Scientist: The target is a DUF4314 domain-containing protein from Selenomonas, possibly just one domain of it: MKFLSREHIKILRKKYLAGTVVELISMEDTQAPPAGTLGMVWGVDGAGSILVCWRNGFFLSLIPEVDEFRIMKSVNKKSSHQQ

The starting binder is a 126-residue nanobody: QVQLVESGGGLVQPGGSLRLSCAASGSISSSNIMGWYRQAPGKQRELVAHIFPGVGTLYADSVKGRFTISRDNAKNTVYLQMNSLKPEDTAVYYCNEINPGAIPPRGRSPDEYGSWGQGTQVTVSS

Predicted structure:
Amino acid sequence: MKFLSREHIKILRKKYLAGTVVELISMEDTQAPPAGTLGMVWGVDGAGSILVCWRNGFFLSLIPEVDEFRIMKSVNKKSSHQQ
Amino acid sequence: QVQLVESGGGLVQPGGSLRLSCAASGSISSSNIMGWYRQAPGKQRELVAHIFPGVGTLYADSVKGRFTISRDNAKNTVYLQMNSLKPEDTAVYYCNEINPGAIPPRGRSPDEYGSWGQGTQVTVSS
């Protein structure tokens, strides 16, 4: 697995905030949940994996350049930014 | 190893409410992921809810809007408030605790790296 740059990991962390809802499209893993399963991001690790808990209860990370998924619901930043 | 003990199950009419508790016998790190799963006879254990410290909650679609997971760190206890109960909610409910550092990068079922209670029966019937 290739190491991502520090700047790329910062971009991923901004894009995949904890609480973000994603949908799995495809993953090459024998324990992958079915396509269409929703999950919640709970972090991005130092290797650039997107940490997800799927609604089937499995904890399977997404590899952004390998796995296919889409964002279904983003986390809003603090509500006070409206002011 | 931490022991988890569920309580608060029982028999309830449809539309009723129950509050489950999960007490830990030892110290649980405030950073650990807590959750509730359930298993009906002849079915696979399924996720009900998780609470992720500093992040939020995750609910199964079948319970969203009716169940609320919460945590009291001072009492070392996790709760599941169950409202608008339906017969299909009938199951044994299990509490679980997951150390996030124990989850492999390509994690598996929480059966392999979580701690589990013995369960409490919830029965919803008219």

Where do they meet?

Colleague: The binder's CDR2 and CDR3 loops cover a hydrophobic patch formed by the target's Met40, Trp42, Cys53 and Phe59, with target Arg55 and Asp67 offering salt bridges. Numbering is sequential along each chain, not an antibody scheme. All structures and binding outcomes here are computed, and none is measured.

Scientist: Each round alters the baseline, the best design so far. What do I103P and P110F do?

Colleague: They come out far behind in the prediction. Binder Ile103 rests on target Trp42 and Phe59, while Pro110 only grazes the site. The variant has no reliable pose, perhaps because moving a proline reshapes CDR3.

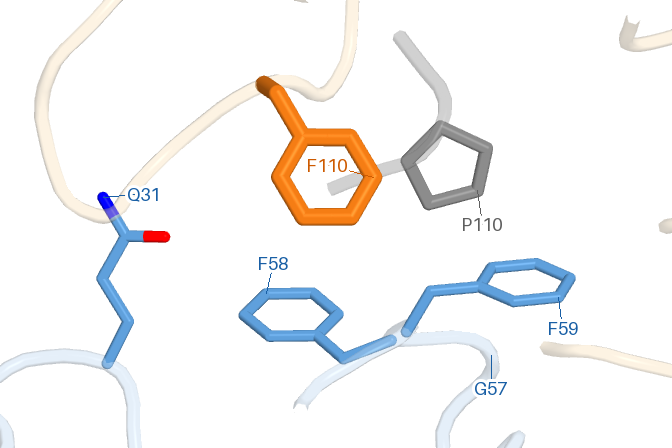
P110F overlaid on the earlier pose near target Gly57, Phe58 and Phe59, with the old side chain gray, the new orange and target residues blue. Here and below, any dashes link polar atoms that lie close in one sampled model; the text follows the consensus of the predictions, so the two can differ.

Scientist: And I103D with Y113R?

Colleague: That pair is inferior by the score. Arg113 keeps its predecessor's contact with target Phe59 and hydrogen-bonds to that backbone, but Asp103 leaves the aromatic patch, which probably suits a charge poorly. Binder Gly107 also loses its backbone bond to Phe59.

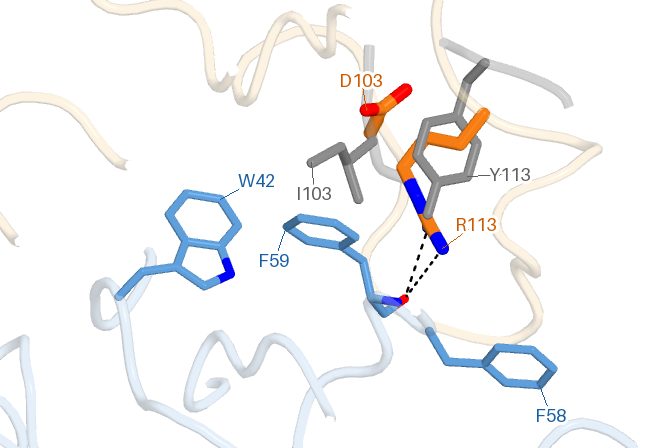
I103D and Y113R with target Trp42, Phe58 and Phe59.

Scientist: What about V55I and A102S?

Colleague: They come out ahead in the prediction and become the baseline. Binder Val55 touches target Ala18 and Trp42, and the longer isoleucine reaches Met40 too, although binder Leu58 loses that contact. Arg106 gains a salt bridge to target Asp29. Position 102 makes no lasting contact either way, so fuller packing at 55 is a plausible, unproven cause.

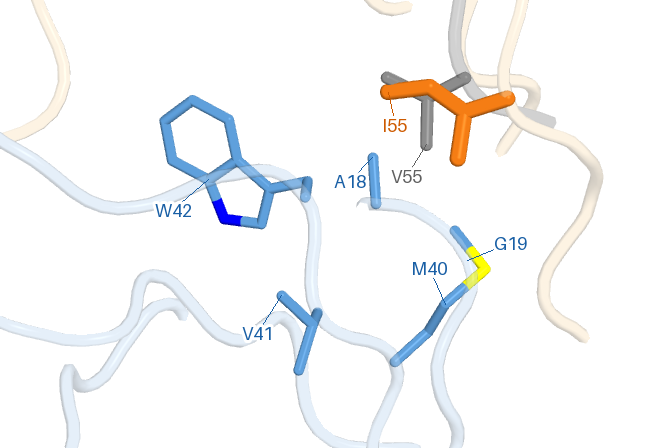
V55I beside target Ala18, Met40 and Trp42.

Scientist: How do F52N and S109Y fare?

Colleague: By the score they are far inferior, and no dependable pose emerges. Binder Phe52 spans target Met40, Trp42, Cys53 and Phe59, a surface that small, polar asparagine is unlikely to cover. Tyrosine also adds bulk where Ser109 just brushes target Phe58.

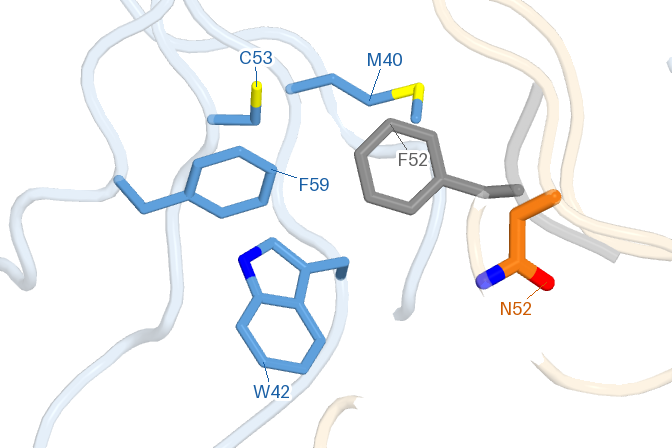
F52N overlaid on the earlier pose, with target Met40, Trp42, Cys53 and Phe59.

Scientist: What happens with L58V and G114A?

Colleague: The prediction puts them ahead, so both carry forward. Binder Val58 keeps leucine's contacts with target Cys53 and Arg55 and adds Met40, while Leu47 picks up target Asn56. The shorter branched side chain may fit better, though Ala114, which stays off the target, could help indirectly.

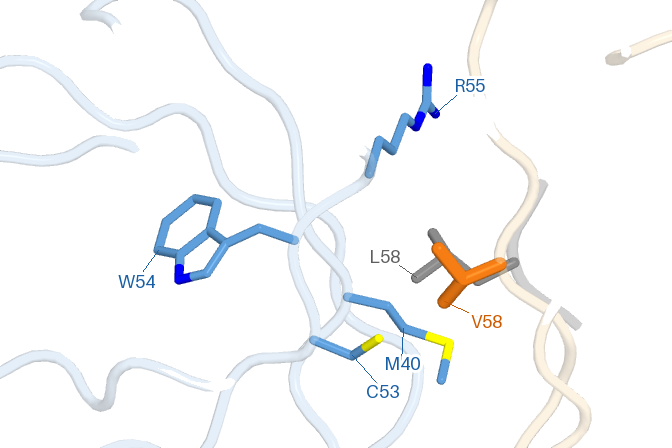
L58V among target Met40, Cys53, Trp54 and Arg55.

Scientist: And S31G plus E112D?

Colleague: They come out about level in the prediction, and the baseline stays. Neither binder position holds a contact with the target, before or after.

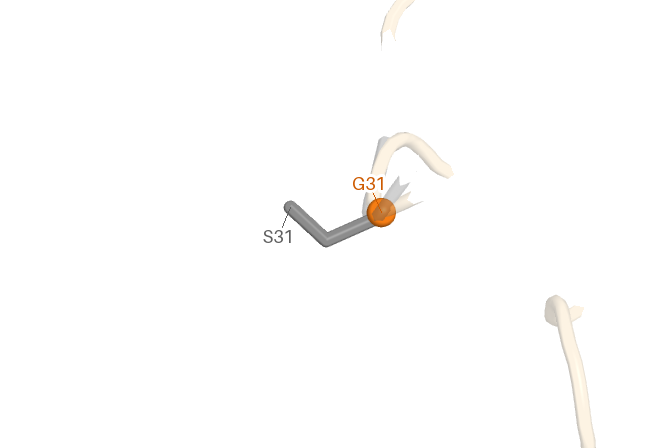
S31G, with no target residue close enough to draw.

Scientist: What of I98P and Y113N?

Colleague: These fall far behind in the prediction. Pro98 still meets target Phe59, but Asn113 gives up tyrosine's light touch there, and binder Ile103 loses both Trp42 and Phe59. That suggests a rearranged CDR3, possibly from proline constraining its base.

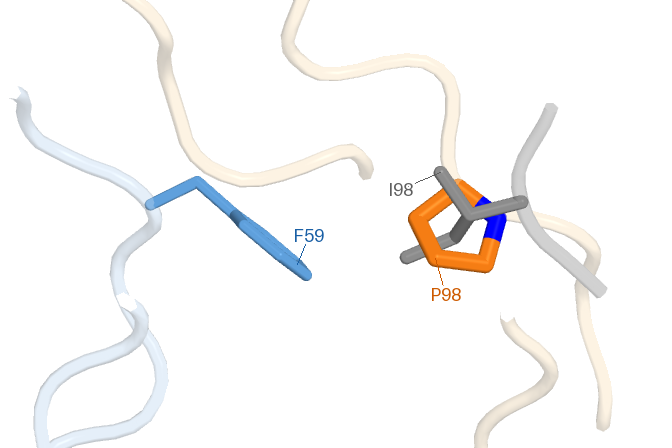
I98P next to target Phe59.

Scientist: Suppose we take I55V with Y59L?

Colleague: The result is inferior by the score. Valine touches the same target residues as isoleucine, Ala18, Met40 and Trp42, and binder position 59 skims target Arg55 either way. The contacts don't explain the drop.

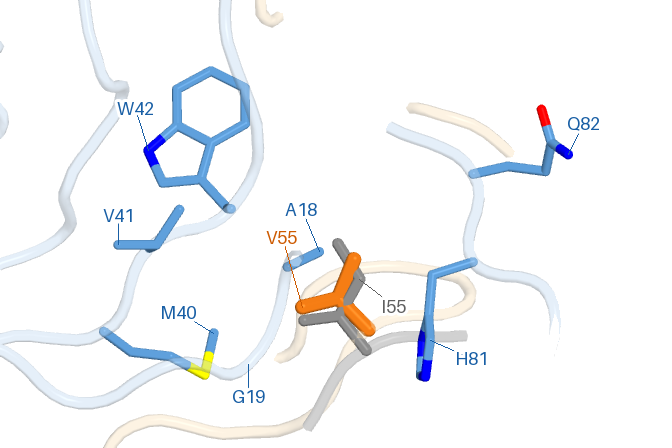
I55V near target Ala18, Met40 and Trp42.

Scientist: How about G56F, I103K, P110S and Y113F together?

Colleague: They land far behind in the prediction, without a trustworthy pose. Lysine brings charge to where binder Ile103 meets target Trp42 and Phe59, and a ring replacing Gly56 might crowd target Met40. Neither can be singled out.

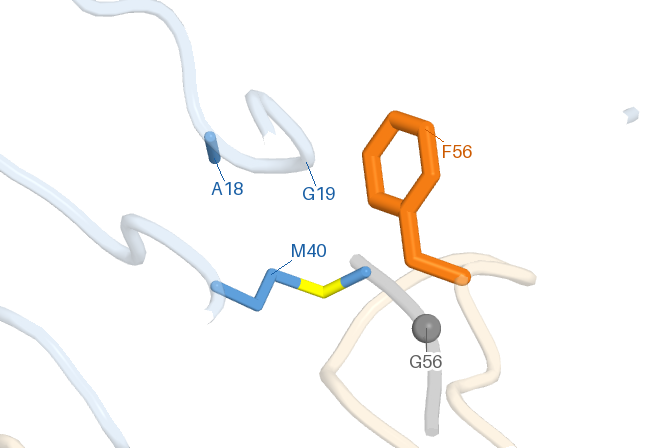
G56F by target Ala18, Gly19 and Met40.

Scientist: And F52I with I103G?

Colleague: Far inferior by the score, with no convincing placement. Both original side chains lie against target Trp42 and Phe59. Losing a ring at one position and the whole side chain at the other probably leaves too little to cover them.

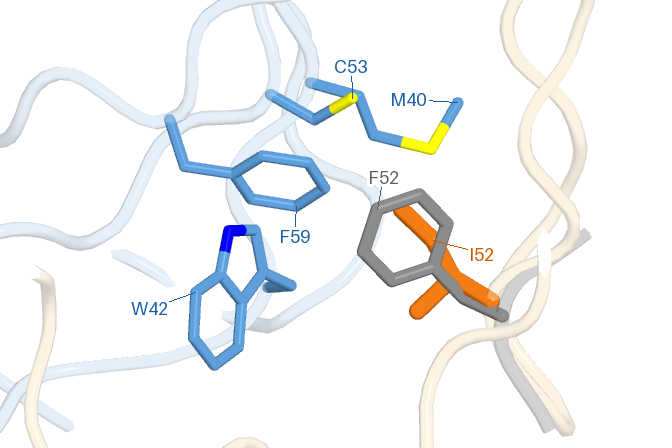
F52I with target Met40, Trp42, Cys53 and Phe59.

Scientist: What do H50F and G107W give?

Colleague: A design far behind in the prediction. Binder Phe50 touches target Cys53 and Phe59 as histidine does. Trp107 retains glycine's backbone bonds to target Phe59 and Leu60 and adds packing on Phe59. These contacts leave the loss unexplained.

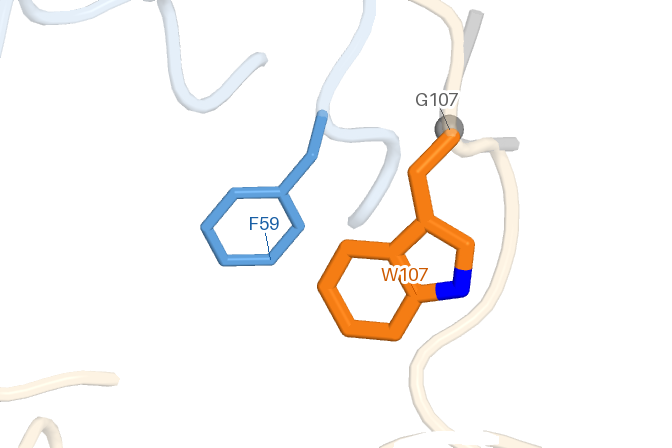
G107W against target Phe59.

Scientist: Take G56L, I103F, S109D and Y113L.

Colleague: That set is far inferior by the score and finds no reliable pose. Phenylalanine is hydrophobic but may be too bulky for Ile103's place against target Trp42 and Phe59. The other substitutions alter light contacts with target Met40, Phe58 and Phe59 and could share responsibility.

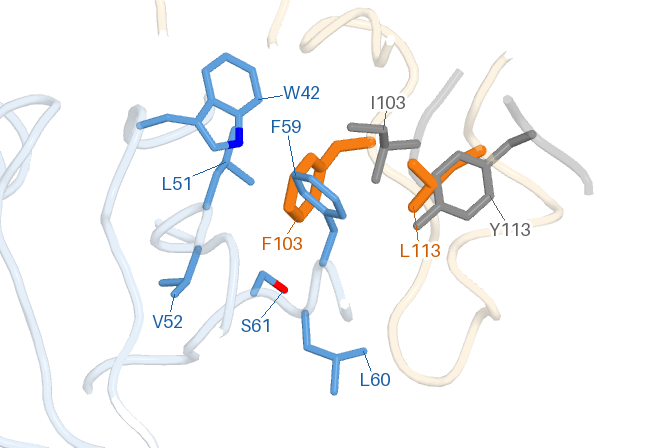
I103F and Y113L near target Trp42, Phe59, Leu60 and Ser61.

Scientist: What about I33L, Y59F, P100G and G107L?

Colleague: In the prediction they come out far behind. Binder Leu33 reaches target Trp42, but Gly100 hardly meets the ring that proline rests on. Leu107 packs against target Phe59 yet loses the backbone bond to it, and Ile103 loses Phe59 as well. A looser CDR3 may be responsible.

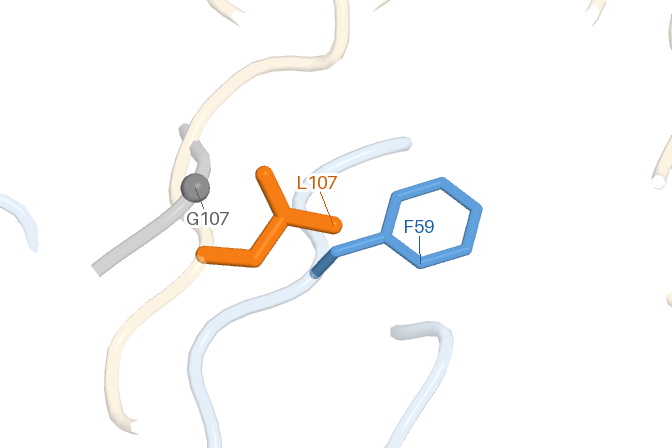
G107L beside target Phe59.

Scientist: And G107Q with R108Y?

Colleague: They are roughly tied with the baseline by the score, and aren't kept. Gln107 preserves the backbone bonds to target Phe59 and Leu60, so glycine isn't essential. Tyr108 trades arginine's salt bridge to target Asp29 for a hydrogen bond and broader packing, which may compensate.

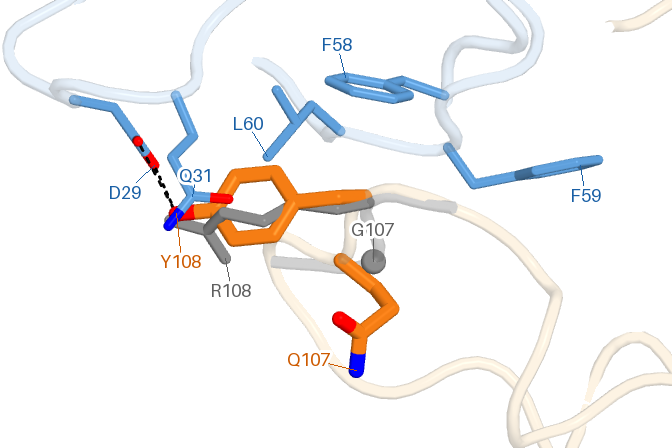
R108Y and G107Q with target Asp29, Gln31, Phe58, Phe59 and Leu60.

Scientist: How do V58M, I98Y, R106F and R108Y do?

Colleague: They finish far behind in the prediction. Met58 exchanges target Met40 for Trp54, and Tyr98 stays on target Phe59. Replacing both arginines removes their salt bridges to target Asp29, and binder Gly107 loses its backbone bonds, suggesting that this stretch of CDR3 loses its anchorage.

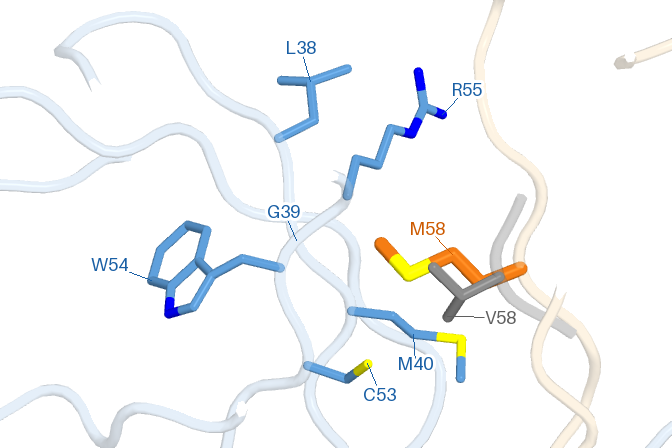
V58M among target Met40, Cys53, Trp54 and Arg55.

Scientist: What comes of G101A, I103V, E112D and Y113F?

Colleague: They are superior by the score and form the new baseline. Val103 keeps target Trp42 and Phe59, Phe113 packs on Phe59 where tyrosine only grazes it, and binder Arg108 gains a backbone bond to that residue. Ala101 and Asp112 make no lasting target contact. A snugger fit around Phe59 seems likely, but no substitution is isolated.

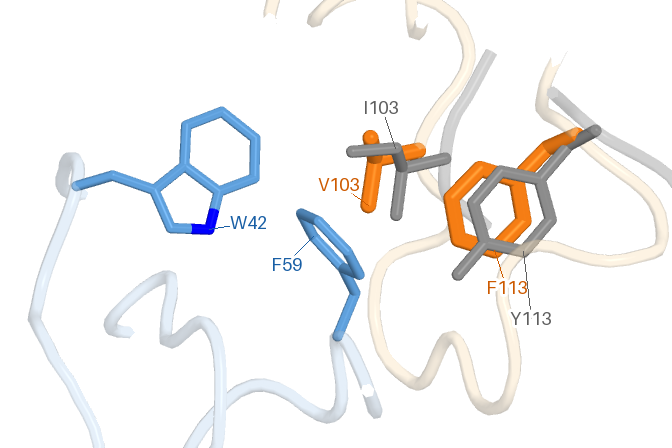
I103V and Y113F against target Trp42 and Phe59.

Scientist: And G56E, T57N, Y59R and P100D?

Colleague: The prediction leaves them far behind, with no dependable pose. Aspartate replaces binder Pro100 on target Trp42, glutamate arrives near target Met40, and Arg59 could repel target Arg55. Any of these charges might be unwelcome.

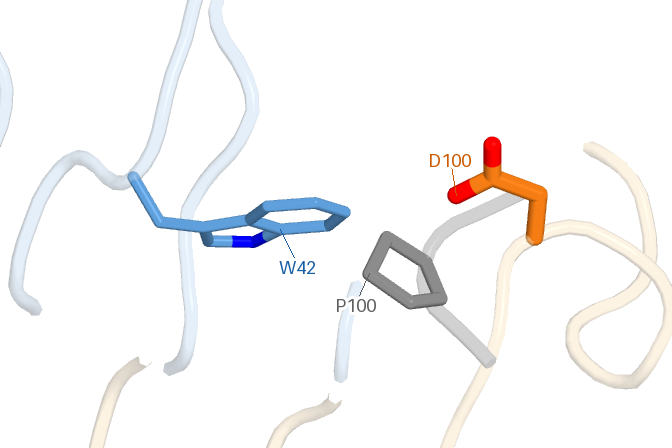
P100D overlaid on the earlier pose beside target Trp42.

Scientist: What about F52R and P105A?

Colleague: By the score, far inferior, and the pose is unresolved. Arginine puts a charge in binder Phe52's hydrophobic seat. Alanine may also loosen the backbone at Pro105, which hydrogen-bonds to target Ser61.

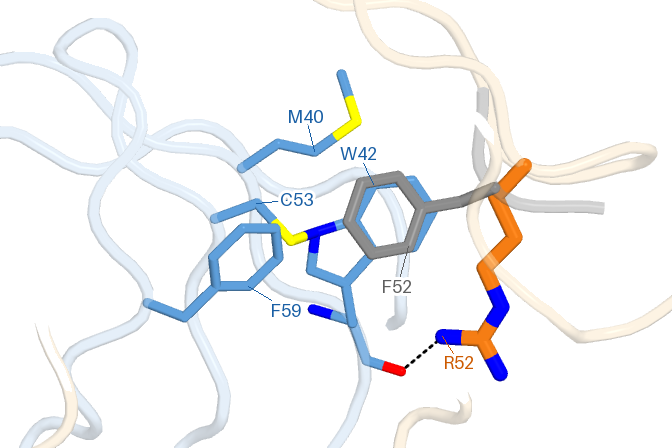
F52R with target Met40, Trp42, Cys53 and Phe59.

Scientist: Which design is best overall?

Colleague: The one carrying V55I, L58V, G101A, A102S, I103V, E112D, Y113F and G114A. It comes out far ahead of the start in the prediction, with a confidently modelled interface: QVQLVESGGGLVQPGGSLRLSCAASGSISSSNIMGWYRQAPGKQRELVAHIFPGIGTVYADSVKGRFTISRDNAKNTVYLQMNSLKPEDTAVYYCNEINPASVPPRGRSPDDFASWGQGTQVTVSS

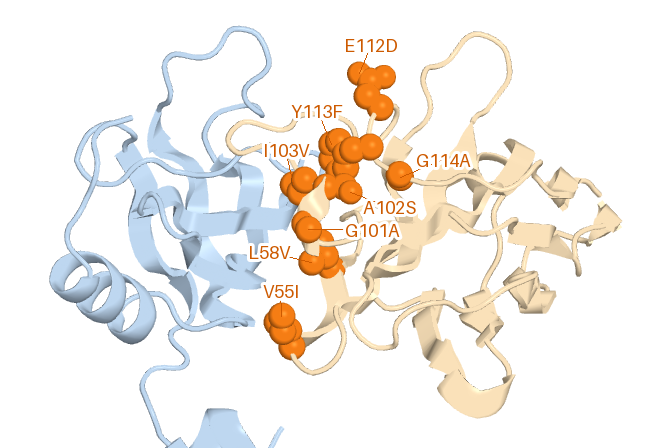
The final complex, target pale blue and binder pale orange, with side chains that differ from the start as orange spheres.

Scientist: So what does this target want from a binder?

Colleague: The predictions favor close hydrophobic cover of target Met40, Trp42, Cys53 and Phe59. On the binder, that means an aromatic ring at 52, isoleucine at 55, valine at 58, and a compact branched side chain at 103, with Ile98, Pro100 and Phe113 alongside.

Around that core they favor backbone hydrogen bonds from binder 105, 107 and 108 to target residues 59 to 61. Salt bridges join binder Arg106 to target Asp67, Arg108 to Asp29, and Asp61 to Arg55, though tyrosine at 108 is tolerated alongside Gln107.

They disfavor charge on the hydrophobic patch, replacing Phe52, adding or removing CDR3 prolines, and swapping both arginines for aromatics. Since substitutions always come in groups, these are inferred patterns, and real binding remains unknown.